# Side-chain replacements in a minibinder against PBS lyase

The target was PBS lyase from Candidatus Marsarchaeota.

Target sequence: MAVNTQPLNAQVLESRLTILREMERMFESKNTEYFVKLLFHPDRVIRIRALSVLEVLGSKDVVEYIGRVLLEDPDPIVRHEAAFVLGQLGYKAGLPFLEKAALSDPSPIVRHESSVAIGVVGSPTSLPVLNEIYTKDSEEEVRFSAEIAITNIEYVAATGGNTEFSRKTGG

Starting binder sequence: MTFTEEVLALAKARAEEDGIPLSEVMRRYIRAGIADPAEAREALDNLDLDDPEATLEYLQKEPNMTEVIRYMIHGLEALDRSRRR

All structures and effects described here were estimated by computation rather than measured.

## Alanine 35 to serine

Against the starting binder as the reference, alanine 35 to serine was predicted to be strongly deleterious. The variant could not be placed reliably on the target. This loop position had made no stable contact, so the interface offered no explanation.

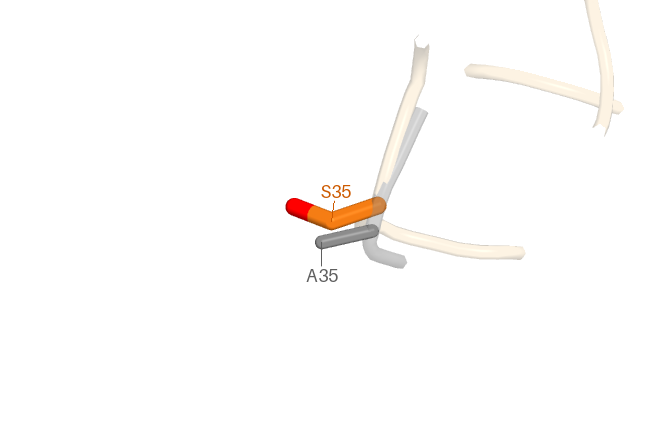
Alanine 35 to serine on the reference pose, old side chain gray and new orange, with no target residue (blue elsewhere) in range. Here and below, any dashes link polar atoms that lie close in one sampled model; the description keeps to bonds found in a majority of the models.

## Methionine 65 to histidine

A strongly deleterious effect was predicted for methionine 65 to histidine. Methionine had only grazed target His112, yet the complex became uncertain. The rigid, polar ring may have fitted poorly within the binder.

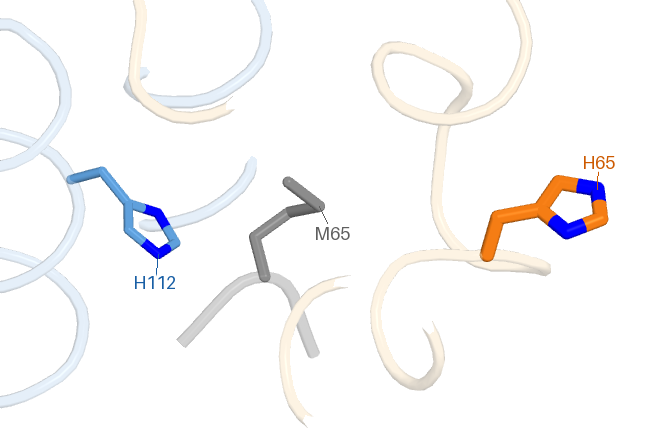
Methionine 65 to histidine, overlaid near target His112.

## Arginine 70 to methionine

Changing arginine 70 to methionine was predicted to be highly deleterious. From helix 5, arginine had formed a salt bridge with target Glu81 and rested against Phe84. Methionine offered nonpolar length without charge, which probably explains why no dependable pose remained.

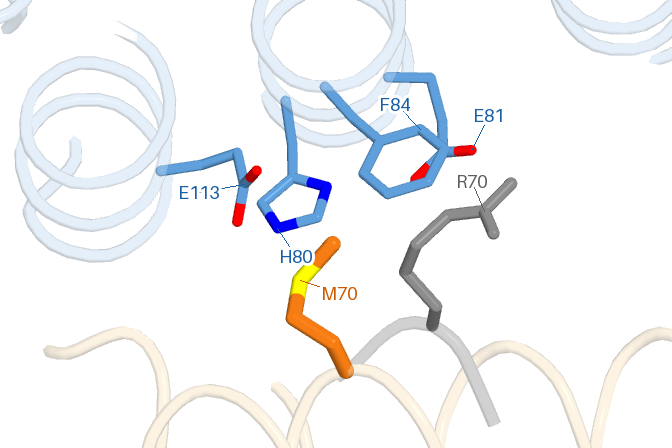
Arginine 70 to methionine, overlaid near target Glu81 and Phe84.

## Glutamate 16 to aspartate, arginine 41 to glutamine, histidine 74 to tyrosine

Together, these replacements were predicted to be strongly deleterious. Binder Glu16 had brushed the target's N-terminus, Arg41 had lacked a stable partner, and His74 had hydrogen-bonded to target Glu81. The variant's placement was unresolved, and no single cause could be assigned.

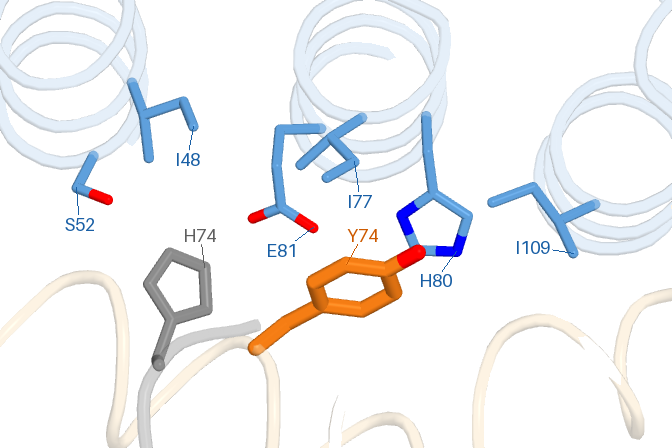
Histidine 74 to tyrosine, overlaid near target Ile48, Ile77 and Glu81.

## Methionine 1 to tryptophan, valine 7 to tryptophan, arginine 81 to leucine

The prediction for this combination was severely deleterious. The original residues had lightly touched target Pro108, Ile109 and Ser52, respectively. Two bulky indoles might have crowded the interface, although no trustworthy complex was available to show it.

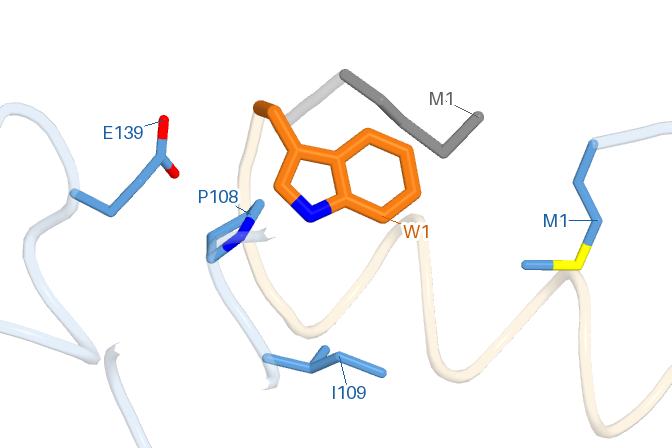
Methionine 1 to tryptophan, overlaid near target Pro108, Ile109 and Glu139.

## Histidine 74 to tyrosine

On its own, histidine 74 to tyrosine was predicted to be strongly deleterious. The binder's position became uncertain, perhaps because the longer phenol could not reproduce histidine's hydrogen bond to target Glu81 in this background.

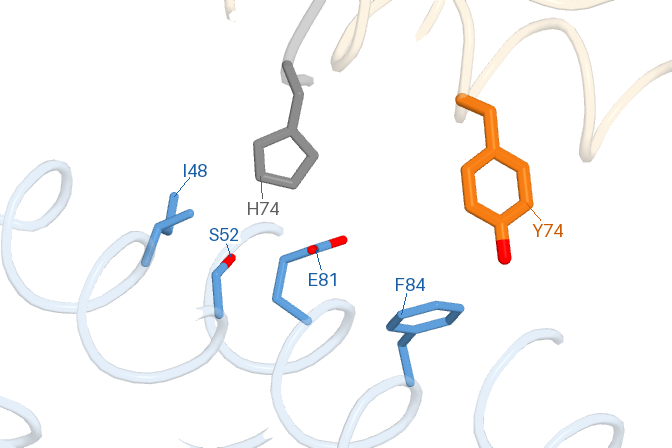
Histidine 74 to tyrosine, overlaid near target Ile48, Glu81 and Phe84.

## Threonine 2 to serine, glutamate 6 to lysine, arginine 70 to phenylalanine

This variant was predicted to be highly deleterious and had no settled pose. Binder Thr2 had been peripheral, but Glu6 had hydrogen-bonded to target Ser107 and lain against Pro108 and Ile109. Reversing its charge and removing the salt bridge of binder Arg70 could both have contributed.

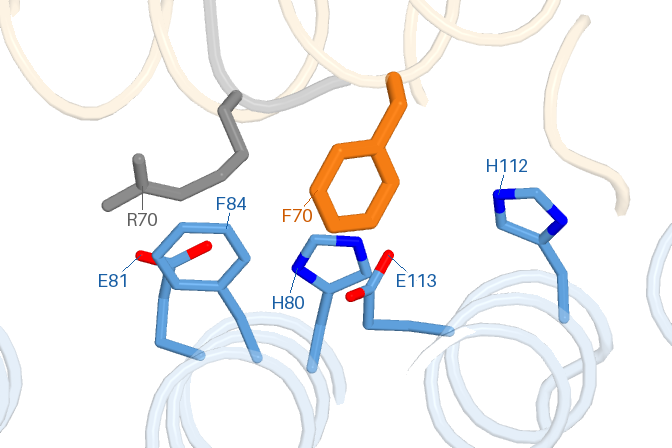
Arginine 70 to phenylalanine, overlaid near target Glu81 and Phe84.

## Phenylalanine 3 to aspartate, isoleucine 69 to phenylalanine

A large deleterious effect was predicted for this pair, with no reliable complex. Binder Phe3 had nestled among target Pro108, Ile109, His112, Glu139 and Glu141, while binder Ile69 had met target His80 and Ile109. Aspartate plausibly sacrificed packing and repelled the glutamates, and a ring at 69 may have added crowding.

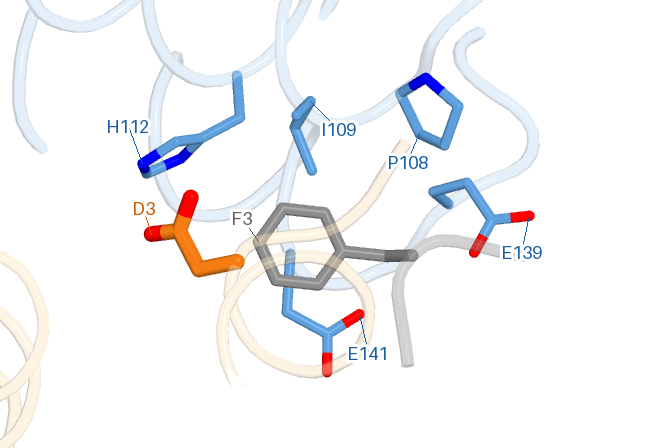
Phenylalanine 3 to aspartate, overlaid near target Ile109, Glu139 and Glu141.

## Isoleucine 73 to phenylalanine

Isoleucine 73 to phenylalanine was predicted to be strongly deleterious. Isoleucine had fitted against target Ile77, His80 and Glu81. The loss of a well-defined pose suggested too little room for an aromatic ring.

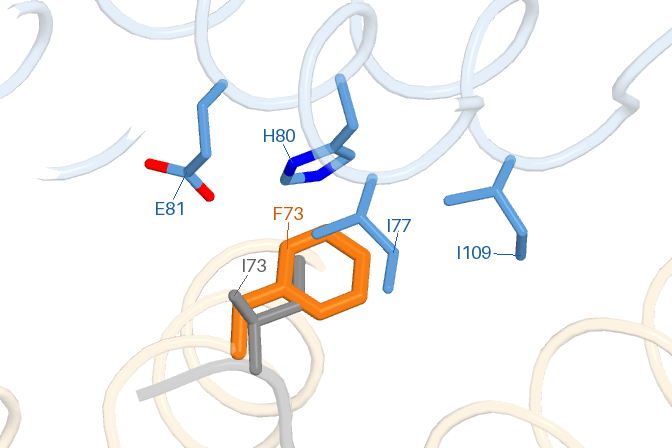
Isoleucine 73 to phenylalanine beside target Ile77, His80 and Glu81.

## Isoleucine 69 to arginine, arginine 85 to proline

These replacements were jointly predicted to be severely deleterious, leaving the docking uncertain. Arginine at 69 probably brought excess length and charge against target His80 and Ile109. Losing the contact between binder Arg85 and target Gln88 may also have mattered.

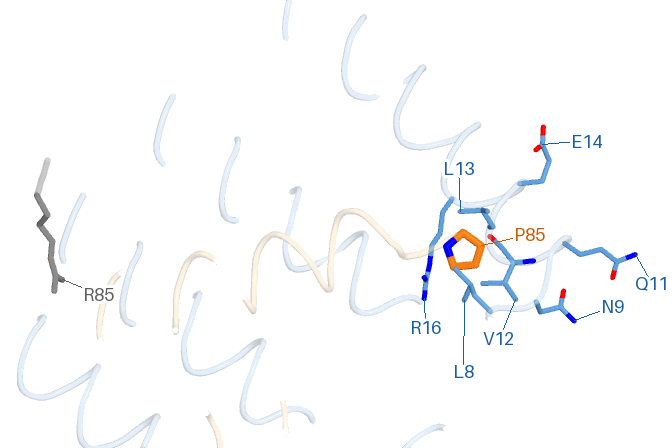
Arginine 85 to proline, overlaid near target Leu8, Val12 and Arg16.

## Isoleucine 69 to serine

For isoleucine 69 to serine, the predicted effect was strongly deleterious. No convincing complex emerged, presumably because small, polar serine could not fill the space against target His80 and Ile109.

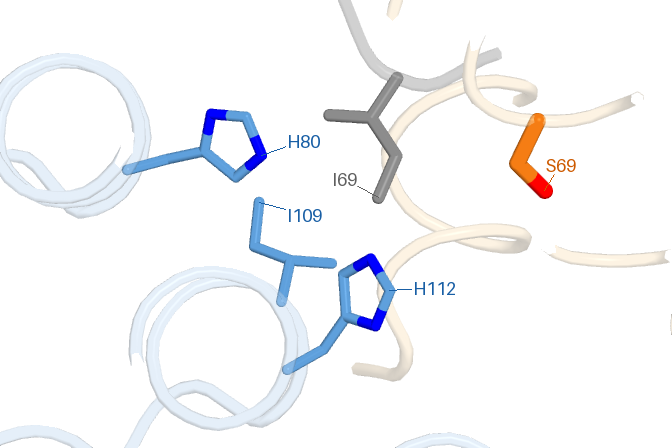
Isoleucine 69 to serine, overlaid near target His80, Ile109 and His112.

## Alanine 9 to glutamate, serine 23 to arginine, histidine 74 to tyrosine

This combination was predicted to be beneficial and became the reference. Binder Tyr74 preserved the hydrogen bond to target Glu81 and added packing against Glu81 and Ile48, as suits a larger ring with a polar tip. Binder Glu9 and Arg23 made no lasting target contact. Because tyrosine alone had been deleterious, the gain apparently depended on one or both companions, for reasons the contacts did not reveal.

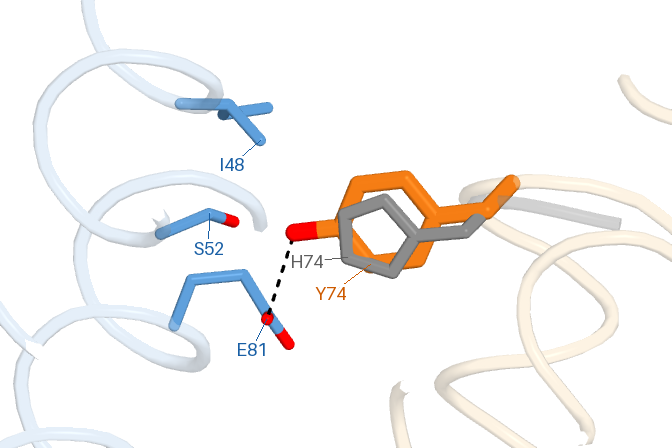
Histidine 74 to tyrosine beside target Ile48, Ser52 and Glu81.

## Phenylalanine 3 to tryptophan

Phenylalanine 3 to tryptophan was predicted to be highly deleterious. The phenyl ring had occupied a site lined by target Pro108, Ile109, His112 and Glu141. The variant lacked a credible pose, suggesting that indole was too large.

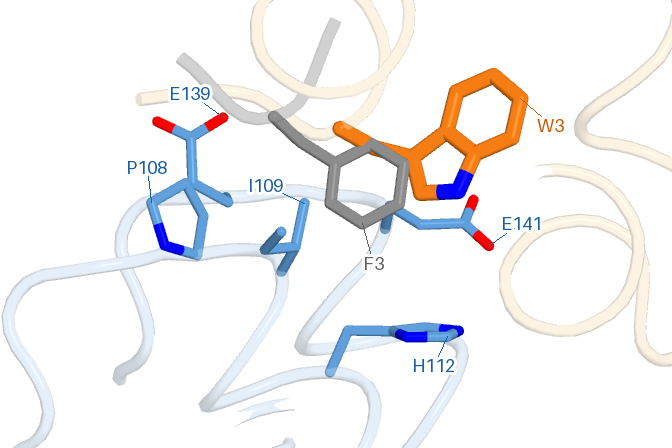
Phenylalanine 3 to tryptophan, overlaid near target Pro108, Ile109 and His112.

## Tyrosine 29 to serine

A beneficial effect was predicted for tyrosine 29 to serine, which was carried into the reference. Neither residue made stable target contact from helix 2, so any influence was probably indirect, perhaps through the binder's fold.

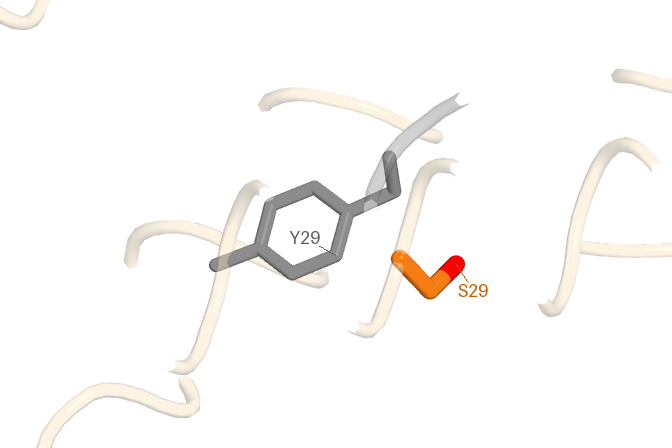
Tyrosine 29 to serine, with no target residue in range.

## Isoleucine 69 to leucine

Isoleucine 69 to leucine was predicted to be strongly deleterious. Leucine still contacted target His80 and Ile109, so a change of partners was not the explanation. With the earlier replacements here, this suggested a need for isoleucine's particular branched shape.

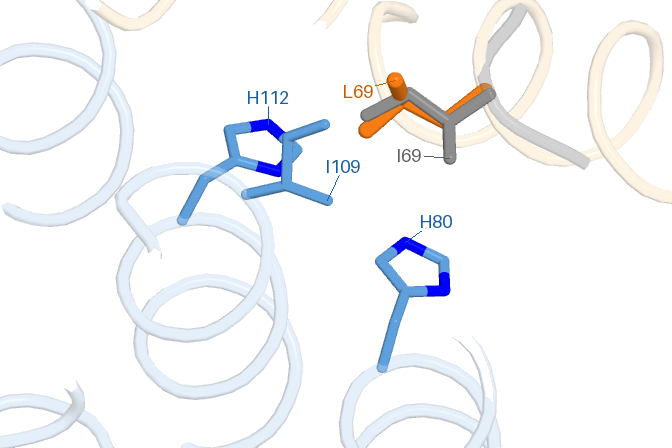
Isoleucine 69 to leucine beside target His80, Ile109 and His112.

## Glutamate 62 to glycine, arginine 81 to tyrosine

The pair was predicted to be severely deleterious. Binder Glu62 had skimmed target Phe144, and binder Arg81 had lain near the like-charged target Arg49. Despite removal of that possible repulsion, the pose became unreliable. Glycine may have weakened helix 4, but its effect was not isolated.

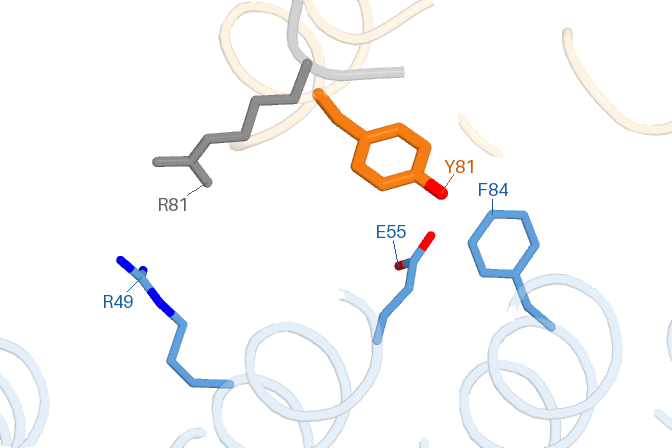
Arginine 81 to tyrosine, overlaid near target Arg49, Glu55 and Phe84.

## Phenylalanine 3 to tyrosine, proline 63 to phenylalanine

This variant was predicted to be deleterious. Binder Tyr3 kept phenylalanine's partners, including the backbone hydrogen bond to target Glu139. Position 63 lost faint contacts with target Phe144 and Ile148, and binder Glu6 no longer pressed against target Ser107. These small differences did not clearly implicate either replacement.

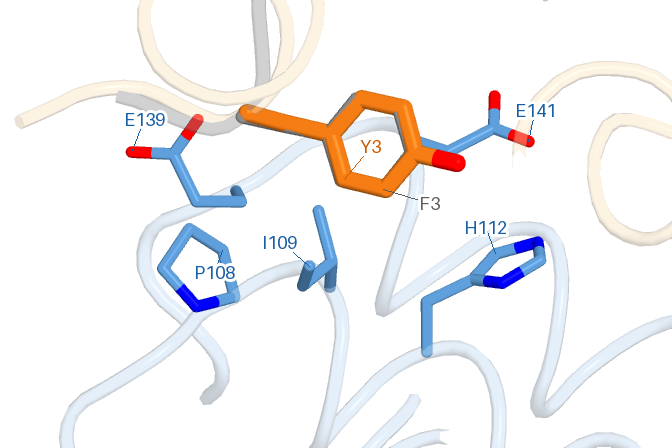
Phenylalanine 3 to tyrosine beside target Ile109, His112 and Glu139.

## Proline 63 to glycine, leucine 76 to glutamate

Together, these replacements were predicted to be beneficial, and both entered the reference. Neither new residue held a stable target contact. The same light contacts at 63 and the packing on target Ser107 disappeared as in the preceding variant, so the interface left the gain unexplained. Greater loop freedom or a more polar helix 6 might have helped.

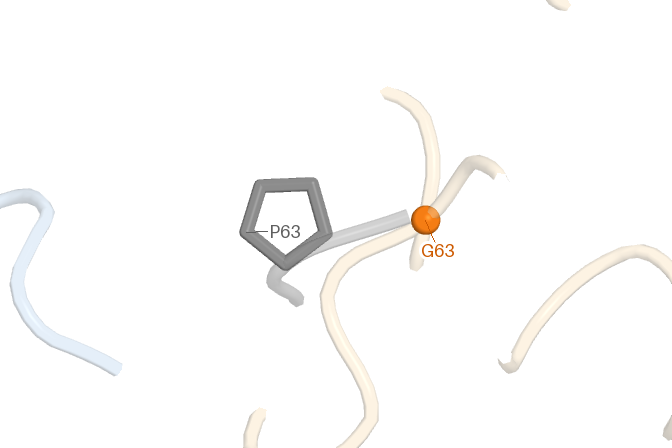
Proline 63 to glycine, overlaid on the new pose, with no target residue in range.

## The resulting design and the target's preferences

The best design overall, predicted to be far better than the start, carried Glu9, Arg23, Ser29, Gly63, Tyr74 and Glu76. Its interface was modelled with confidence.

Final binder sequence: MTFTEEVLELAKARAEEDGIPLREVMRRSIRAGIADPAEAREALDNLDLDDPEATLEYLQKEGNMTEVIRYMIYGEEALDRSRRR

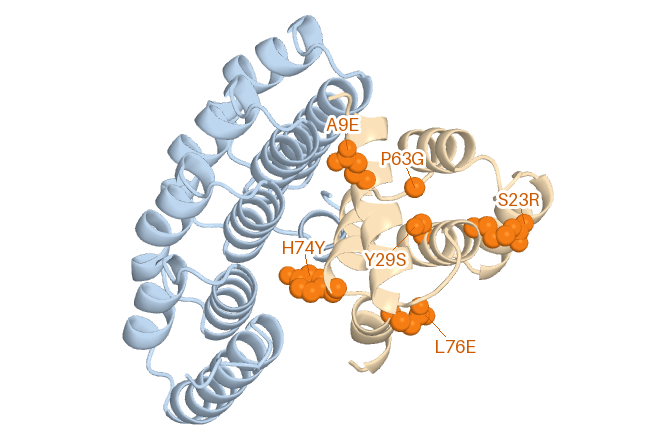
The final complex, with the target pale blue, the binder pale orange and replaced side chains as orange spheres.

The predictions favored an interface carried by binder helices 1 and 5. On helix 1, they favored a plain phenyl ring at position 3 against target Pro108, Ile109 and His112. Binder Glu6 hydrogen-bonded to target Ser107, and binder Leu10, never varied, covered target Ile77.

On helix 5, they favored isoleucine at 69 and 73, a positive charge at 70 for target Glu81, and a hydrogen-bonding ring at 74 for the same glutamate. Tyrosine served there only in designs also carrying Glu9 and Arg23. Binder Thr66 hydrogen-bonded to target Glu113, and Gln60 on helix 4 met target Glu141, although neither was varied.

The predictions argued against extra bulk at 3 or 73, loss of the charge at 70, and every alternative tried at 69, even leucine. Positions with little or no target contact shifted the outcome in both directions and could not be assumed neutral.